User: How does a nanobody grip a mostly helical surface where charged glutamates, which need polar partners, lie among greasy side chains that favour burial? That is the problem posed by this site on F-box/LRR-repeat protein 22 from Solanum.

Target: MEFETEEEKNEDALAIAAHLPLLCQLQLIGNALTVWGLEAVLVGCPNFKSLDLRRCLGLDLSGPIGDRCRRMADFRHPFDSMSDFMFLV

Starting nanobody: QVQLVESGGGLVQAGGSLRLSCAASGITDDSVSYAWYRQDPGKQRALVARIHSLGHIFYDDSVKGRFTISRDNAKNTVHLQMNSLKPEDTAVYYCNAYDLKTHGNYWGQGTQVTVSS

In silico complex, binder last:
């Protein structure tokens, strides 16, 4: 199994931050992003209303970035239930 | 014109300490993520530690408890305190800055750290 670099893990998040500043809703299920990519998205897309990070297991949300996420009205934590997806498969 | 200049590398015996410094010029806002990377011959640069603009700090597992990253926003400097050094820590160390607002990604020229047994 090939190991991803930090840059490779955050490739999508960094592109979103750079190119989609007006984005208000983002769903990244099972993405490899780290706190670097998440911080970039939160800064680059200041108008978020909804952020879904379920199954993003590379994130450590115990610090200030997690506090920022939890202040959102519609935030899904990496360990939150996927039960809303069960019946669409 | 952003410039990052590393200093503090050198030769040290195993168990010793070094403090790396990185002076950043041309950065105009506080929304910057600073990191130290290392590069072994023939390999890609690998993340050692990152200090995020919101204060979160990451360490690679191989350096936890031995290395400490810090930043001084008034002086636009970042440091890596390297304690309990091992021969495996031998590498070229690079300072990196990523500006979260402009999306600029900047690298220093590197500083050699050599740890003898």
């Amino acid at each position: 199994m090939e190991f991803e670099t930090e840059e490779e893990k955050n490739e999508d998040a960094l592109a979103i931050a750079a190119h989609l500043p007006l984005l208000c809703q983002l769903q990244l299920i099972g993405n490899a992003l780290t706190v670097w990519g998440l911080e970039a998205v939160l800064v680059g897309c200041p108008n978020f209303k909804s952020l879904d990070l379920r199954r993003c297991l590379g994130l450590d949300l115990s610090g200030p970035i997690g506090d920022r996420c939890r202040r959102m009205a519609d935030f899904r934590h990496p360990f939150d239930s996927m039960s809303d997806f069960m019946f669409l498969v | 014109q952003v410039q990052l200049v590393e200093s503090g590398g050198g030769l040290v015996q195993a168990g010793g300490s070094l403090r790396l410094s990185c002076a950043a010029s041309g950065i105009t806002d506080d929304s910057v993520s600073y990191a130290w990377y290392r590069q072994d011959p023939g390999k890609q640069r690998a993340l050692v530690a990152r200090i995020h603009s919101l204060g979160h700090i990451f360490y690679d597992d191989s350096v936890k408890g031995r290395f400490t990253i810090s930043r001084d926003n008034a002086k636009n400097t970042v440091h890596l305190q390297m304690n309990s050094l091992k021969p495996e820590d031998t590498a070229v160390y690079y300072c990196n800055a990523y500006d979260l607002k402009t999306h600029g990604n900047y690298w220093g020229q590197g500083t050699q750290v050599t740890v003898s047994s």

Advisor: It has to satisfy both kinds of chemistry at close quarters. All structures and effects here are computed, so real binding may differ. Numbering runs sequentially along each chain, without an antibody scheme. Each round changes the binder and is compared with the parent, the best design so far.

User: How is binding affected by tryptophan in place of His52, in CDR2?

Advisor: Very negatively, the prediction says. The binder's histidine rests against the target's Val35, Trp36 and Glu39, and hydrogen-bonds to that glutamate. With tryptophan, no reliable arrangement of the complex emerges, perhaps because the larger ring has no room.

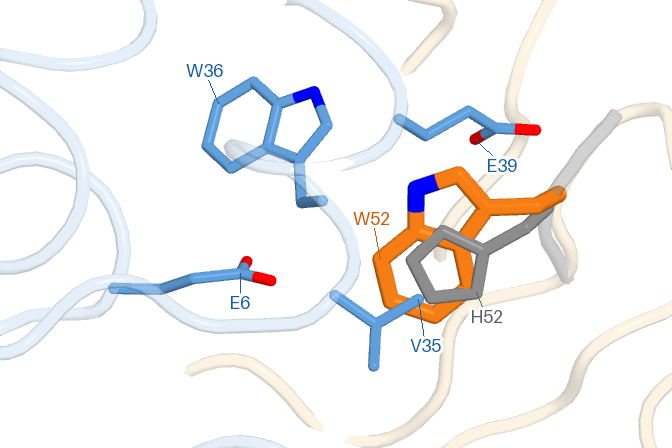
Tryptophan in place of His52, overlaid on the parent's pose near target Glu6, Val35, Trp36 and Glu39, with the old side chain gray, the new one orange and target residues blue. Only one of the repeated predictions is pictured each time, with dashes for its possible hydrogen bonds; only those that persist from model to model count as bonds in the text.

User: What's the verdict on serine in place of His52?

Advisor: Highly favourable: predicted binding improves greatly, and this becomes the parent. Serine gives up the histidine's contacts and only grazes target Glu39. However, binder Leu54 now reaches target Pro64, and binder His56 hydrogen-bonds to target Asp60, although binder Tyr37 loses its bond to target Glu7. A smaller residue may let the loop settle more comfortably.

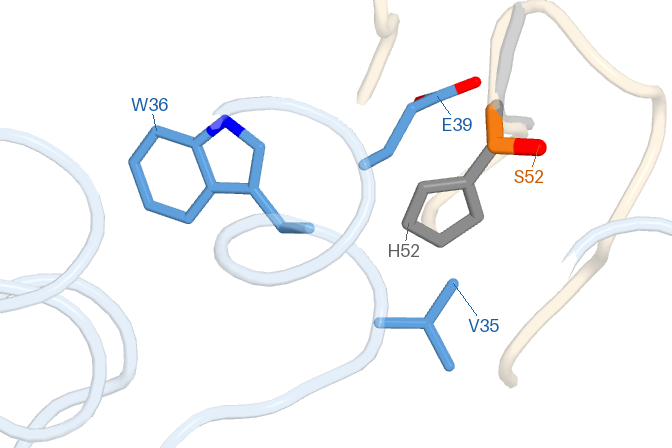
Serine in place of His52, with target Val35, Trp36 and Glu39.

User: Tell me what aspartate in place of Ser33, in CDR1, does to affinity.

Advisor: It lowers predicted affinity sharply. The serine lightly brushes target Trp36 and Glu39, whereas the aspartate variant finds no dependable pose. A tight space could be responsible, made worse by a negative charge beside the glutamate.

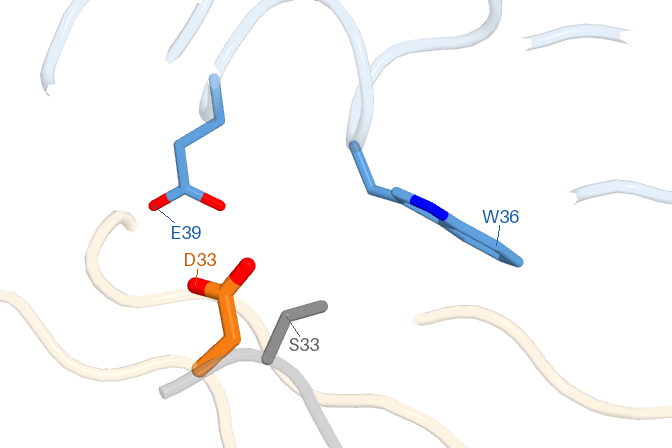
Aspartate in place of Ser33, with target Trp36 and Glu39.

User: In which direction does phenylalanine in place of both Tyr34 and Tyr98 push binding?

Advisor: Downward, in the model. Position 34, in CDR1, has no lasting contact with the target either way, and the ring at 98, in CDR3, still lies against target Leu14 and Trp36. Binder Tyr37 regains its bond to target Glu7, while binder His103 leaves target Ala17. Either missing hydroxyl might matter, and this round cannot separate them.

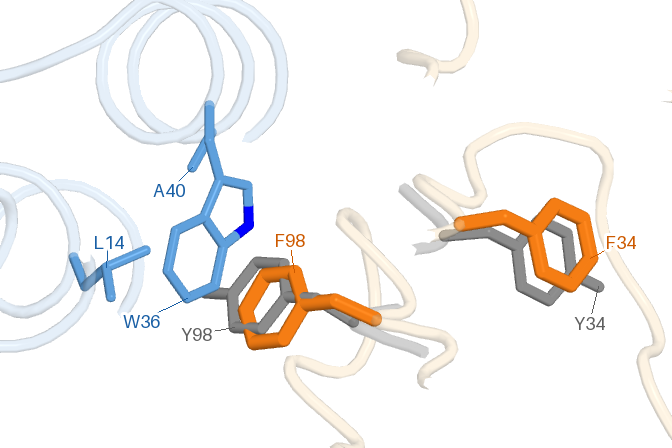
Phenylalanine in place of Tyr34 and Tyr98, with target Leu14, Trp36 and Ala40.

User: Does leucine in place of Lys101, in CDR3, weaken the interaction?

Advisor: Yes, it is predicted to. Leucine packs against target Val43, which lysine hardly reaches, but binder Leu54 loses touch with target Pro64. An added hydrophobic contact need not improve the interface as a whole.

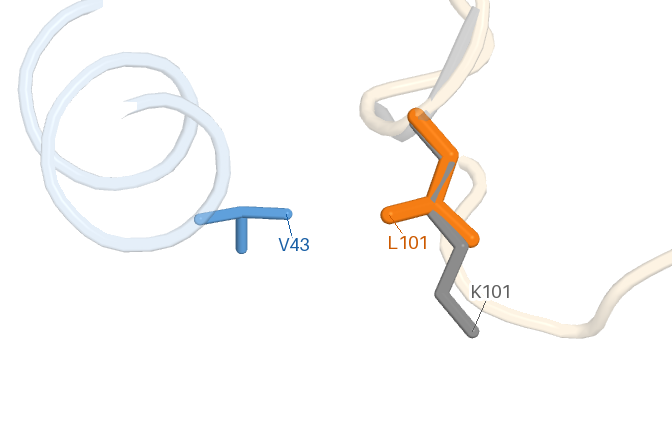
Leucine in place of Lys101, with target Val43.

User: True or false: threonine in place of Ser33 would boost affinity.

Advisor: False; computed affinity falls steeply. Threonine leans more firmly on target Trp36, and the contacts around it shift. Binder Tyr37 swaps target Glu6 for Glu7, binder Ser52 and Leu54 gain contacts with target Glu39, and the links to target Pro64 and Asp60 disappear. Even one extra methyl group seems to disturb the fit.

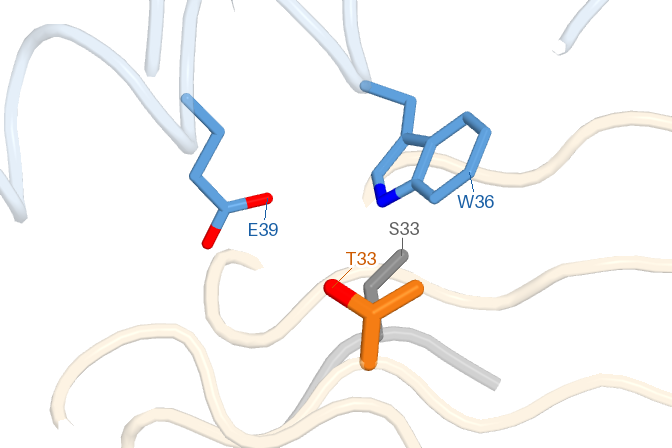
Threonine in place of Ser33, with target Trp36 and Glu39.

User: How is binding affected by histidine in place of Leu100 together with arginine in place of Lys101?

Advisor: Very negatively, by prediction. Histidine covers the same target residues as leucine, Glu39, Ala40 and Val43, while arginine makes no stable contact. CDR2 gains contacts with target Glu39 but lets go of Pro64 and Asp60. A polar ring may suit the alanine and valine poorly, though either substitution could be responsible.

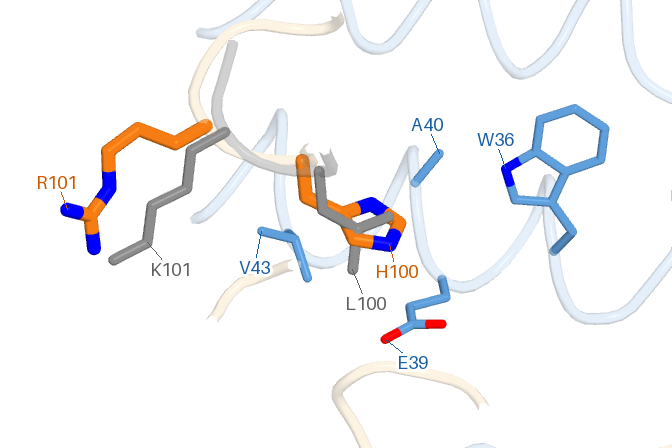
Histidine in place of Leu100 and arginine in place of Lys101, with target Trp36, Glu39, Ala40 and Val43.

User: What's the verdict on methionine in place of Arg50, in CDR2?

Advisor: Unfavourable, with weaker binding expected. The arginine forms a salt bridge with target Glu6 and lies against Trp36. Uncharged methionine cannot make that bridge, and the binder docks differently, with this residue on target Pro64 and Ile65. The charge pair probably helps set the orientation.

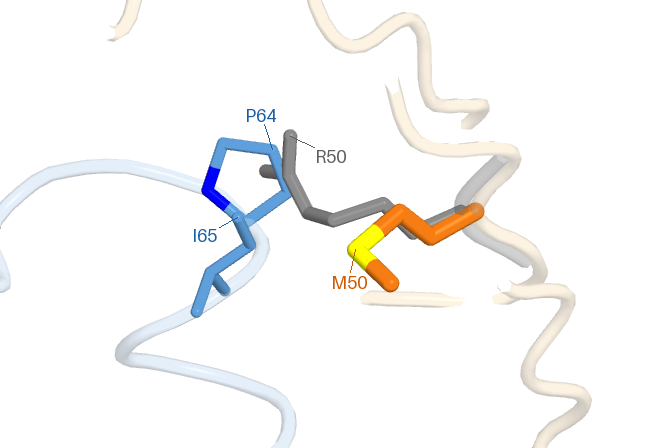
Methionine in place of Arg50, with the old binder overlaid on the new pose near target Pro64 and Ile65.

User: Tell me what phenylalanine in place of Arg50, plus glutamine in place of Leu54, does to affinity.

Advisor: It lowers modelled affinity greatly, and no convincing complex forms. The pair removes both the charge that meets target Glu6 and the leucine that covers target Pro64 and Ile65. Losing the salt bridge is a plausible cause, but glutamine may contribute.

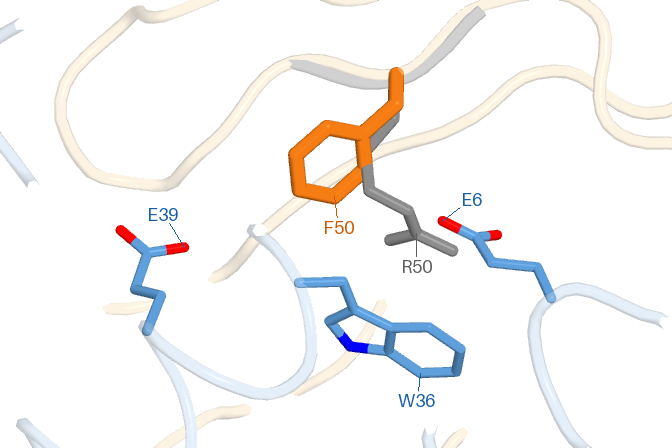
Phenylalanine in place of Arg50, overlaid on the parent's pose near target Glu6, Trp36 and Glu39.

User: In which direction do tyrosine in place of Arg50 and aspartate in place of Asn105 push binding?

Advisor: Far downward in the prediction, again without a trustworthy pose. Tyrosine cannot replace the charge pairing with target Glu6. Binder Asn105, in CDR3, hydrogen-bonds to target Glu7, which an aspartate would tend to repel. Both substitutions could hurt against these acidic neighbours.

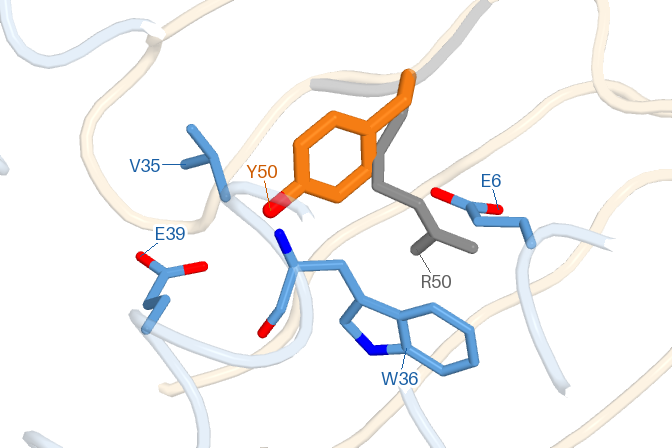
Tyrosine in place of Arg50, overlaid on the parent's pose near target Glu6, Val35, Trp36 and Glu39.

User: Does arginine in place of Ser52 weaken the interaction?

Advisor: Yes, severely, according to the model. The serine only skims target Glu39, and although a positive charge there sounds attractive, the variant has no well-defined pose. As with tryptophan, bulk is the likely obstacle.

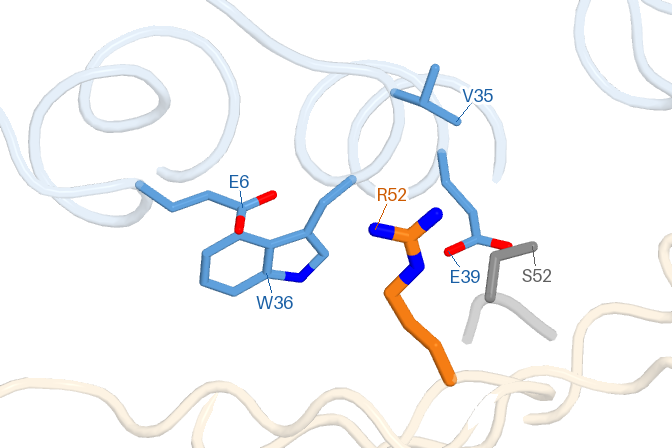
Arginine in place of Ser52, with target Glu6, Val35, Trp36 and Glu39.

User: True or false: isoleucine in place of Arg50 would boost affinity.

Advisor: False; predicted affinity drops a long way. The salt bridge to target Glu6 goes and the binder reorients, putting isoleucine against target Pro64 and Arg68. As with methionine, hydrophobic contact elsewhere appears a poor exchange for the charge pair.

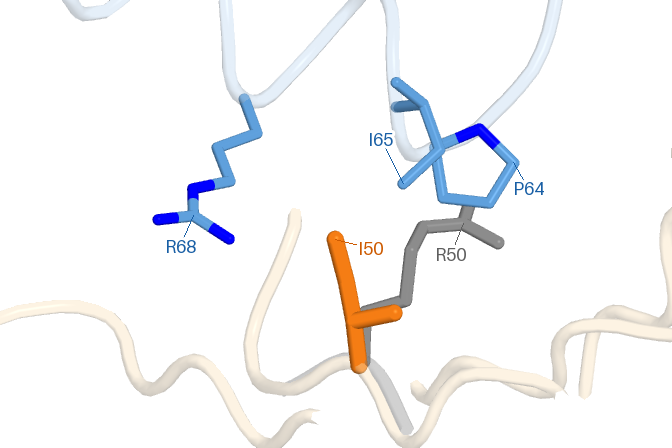
Isoleucine in place of Arg50, with the old binder overlaid on the new pose near target Pro64, Ile65 and Arg68.

User: How is binding affected by tryptophan in place of Tyr98?

Advisor: Negatively, and by a large predicted margin. Tryptophan meets target Leu14 and Trp36 just as tyrosine does, and binder Ser52 even gains a hydrogen bond to target Glu39. The contacts do not explain this loss.

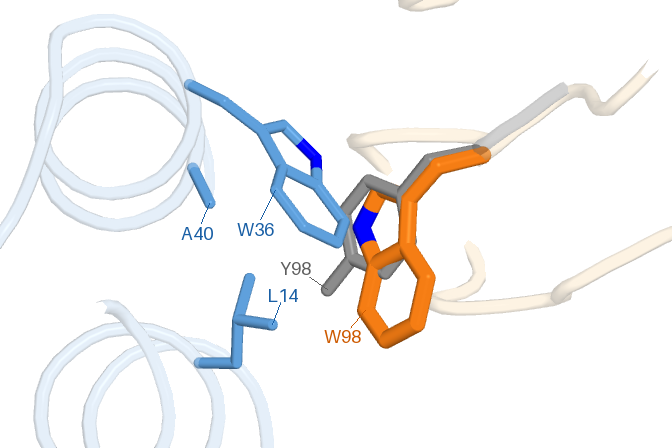
Tryptophan in place of Tyr98, with target Leu14, Trp36 and Ala40.

User: What's the verdict on aspartate in place of Ser52 with threonine in place of Ser53?

Advisor: Very unfavourable, with much weaker computed binding and no credible pose. In the parent, binder Ser52 sits near target Glu39, and binder Ser53 holds that glutamate through backbone and side-chain hydrogen bonds. Aspartate could repel it and threonine could crowd it, but neither effect is isolated.

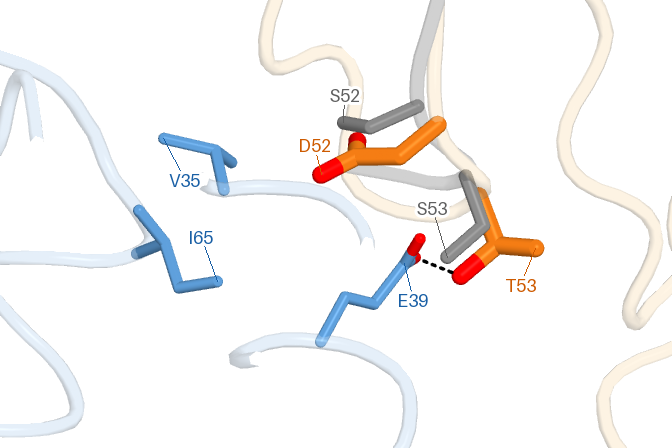
Aspartate in place of Ser52 and threonine in place of Ser53, with target Val35, Glu39 and Ile65.

User: Tell me what isoleucine in place of Ser33 does to affinity.

Advisor: It lowers expected affinity drastically. Serine's light touch on target Trp36 and Glu39 gives way to a complex the model cannot place with confidence. Acidic, polar and hydrophobic replacements all fare badly here, which suggests that their shared extra size is the trouble.

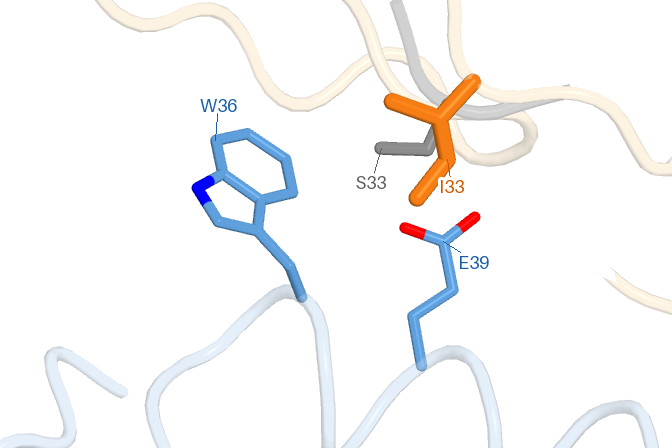
Isoleucine in place of Ser33, with target Trp36 and Glu39.

User: In which direction does tyrosine in place of Leu54 push binding?

Advisor: Nowhere; predicted binding stays roughly put, and the parent is kept. Tyrosine preserves the backbone hydrogen bond to target Glu39 and the contact with Ile65, while trading packing on Pro64 for packing on Glu39. There seems to be room for a ring.

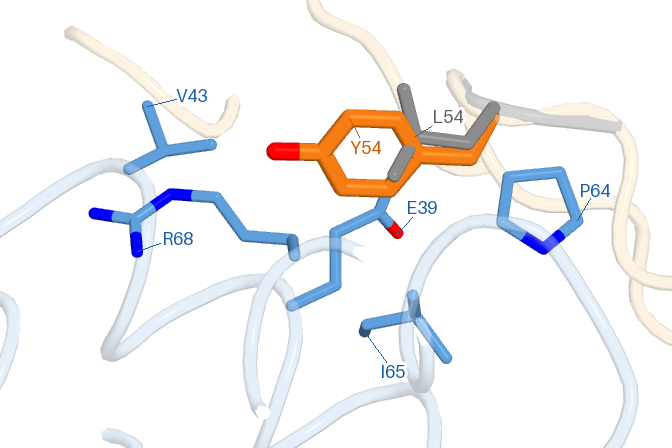
Tyrosine in place of Leu54, with target Glu39, Val43, Pro64, Ile65 and Arg68.

User: Does phenylalanine in place of Leu54, along with aspartate in place of His56, weaken the interaction?

Advisor: No, the modelled interaction tightens greatly, and this becomes the parent. Phenylalanine loses the backbone bond to target Glu39 but spreads across Glu39, Leu42, Val43, Ile65 and Arg68. Aspartate gives up histidine's bond to target Asp60, keeps Val35, nestles against Pro64 and Ile65, and hydrogen-bonds to the Ile65 backbone, whose amide would suit a carboxylate. Binder Ser33 also gains a bond to target Glu39. This round alone cannot divide the credit.

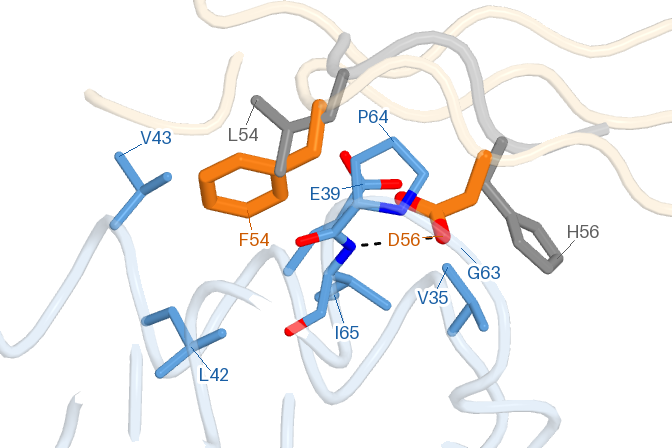
Phenylalanine in place of Leu54 and aspartate in place of His56, with target Val35, Glu39, Leu42, Val43, Gly63, Pro64 and Ile65.

User: True or false: valine in place of Phe54 would boost affinity.

Advisor: False; predicted affinity stays about level, so phenylalanine remains. Valine touches only target Pro64 and Ile65, and binder Ser33 loses its bond to target Glu39. Since the ring's broad contact is dispensable, binder Asp56 probably supplies much of the previous gain.

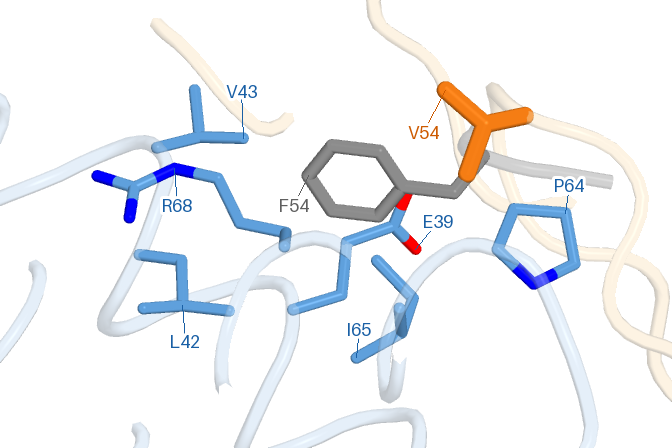
Valine in place of Phe54, with target Glu39, Leu42, Val43, Pro64, Ile65 and Arg68.

User: Which design comes out best overall?

Advisor: The one with serine in place of His52, phenylalanine in place of Leu54 and aspartate in place of His56. It is predicted to bind far better than the starting nanobody, with a confidently modelled interface.

Final sequence: QVQLVESGGGLVQAGGSLRLSCAASGITDDSVSYAWYRQDPGKQRALVARISSFGDIFYDDSVKGRFTISRDNAKNTVHLQMNSLKPEDTAVYYCNAYDLKTHGNYWGQGTQVTVSS

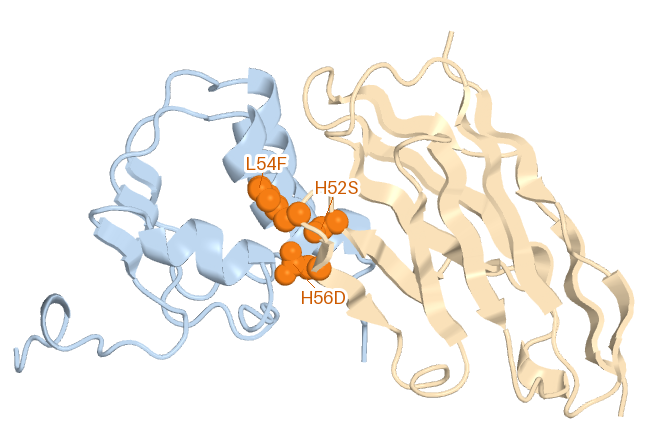
The whole final complex, with the target pale blue, the binder pale orange and the side chains that differ from the start as orange spheres.

User: So what does this target want from a binder?

Advisor: The predictions favour polar partners for its glutamates. Binder Arg50 pairs with target Glu6, supported by framework Tyr37 and Leu47, while binder Ser33 and Ser53 hydrogen-bond to target Glu39. Position 52 does best small and neutral, as serine. Aspartate at 56 suits the backbone of target Ile65, and 54 tolerates hydrophobic or aromatic side chains of varied size. In CDR3, the predictions favour keeping Tyr98 against target Leu14 and Trp36, and Leu100 against target Ala40 and Val43.

They argue against uncharged replacements at 50, anything larger than serine at 33, bulk at 52, tryptophan at 98 and leucine at 101, and they suggest caution with acidic side chains beside the target's glutamates.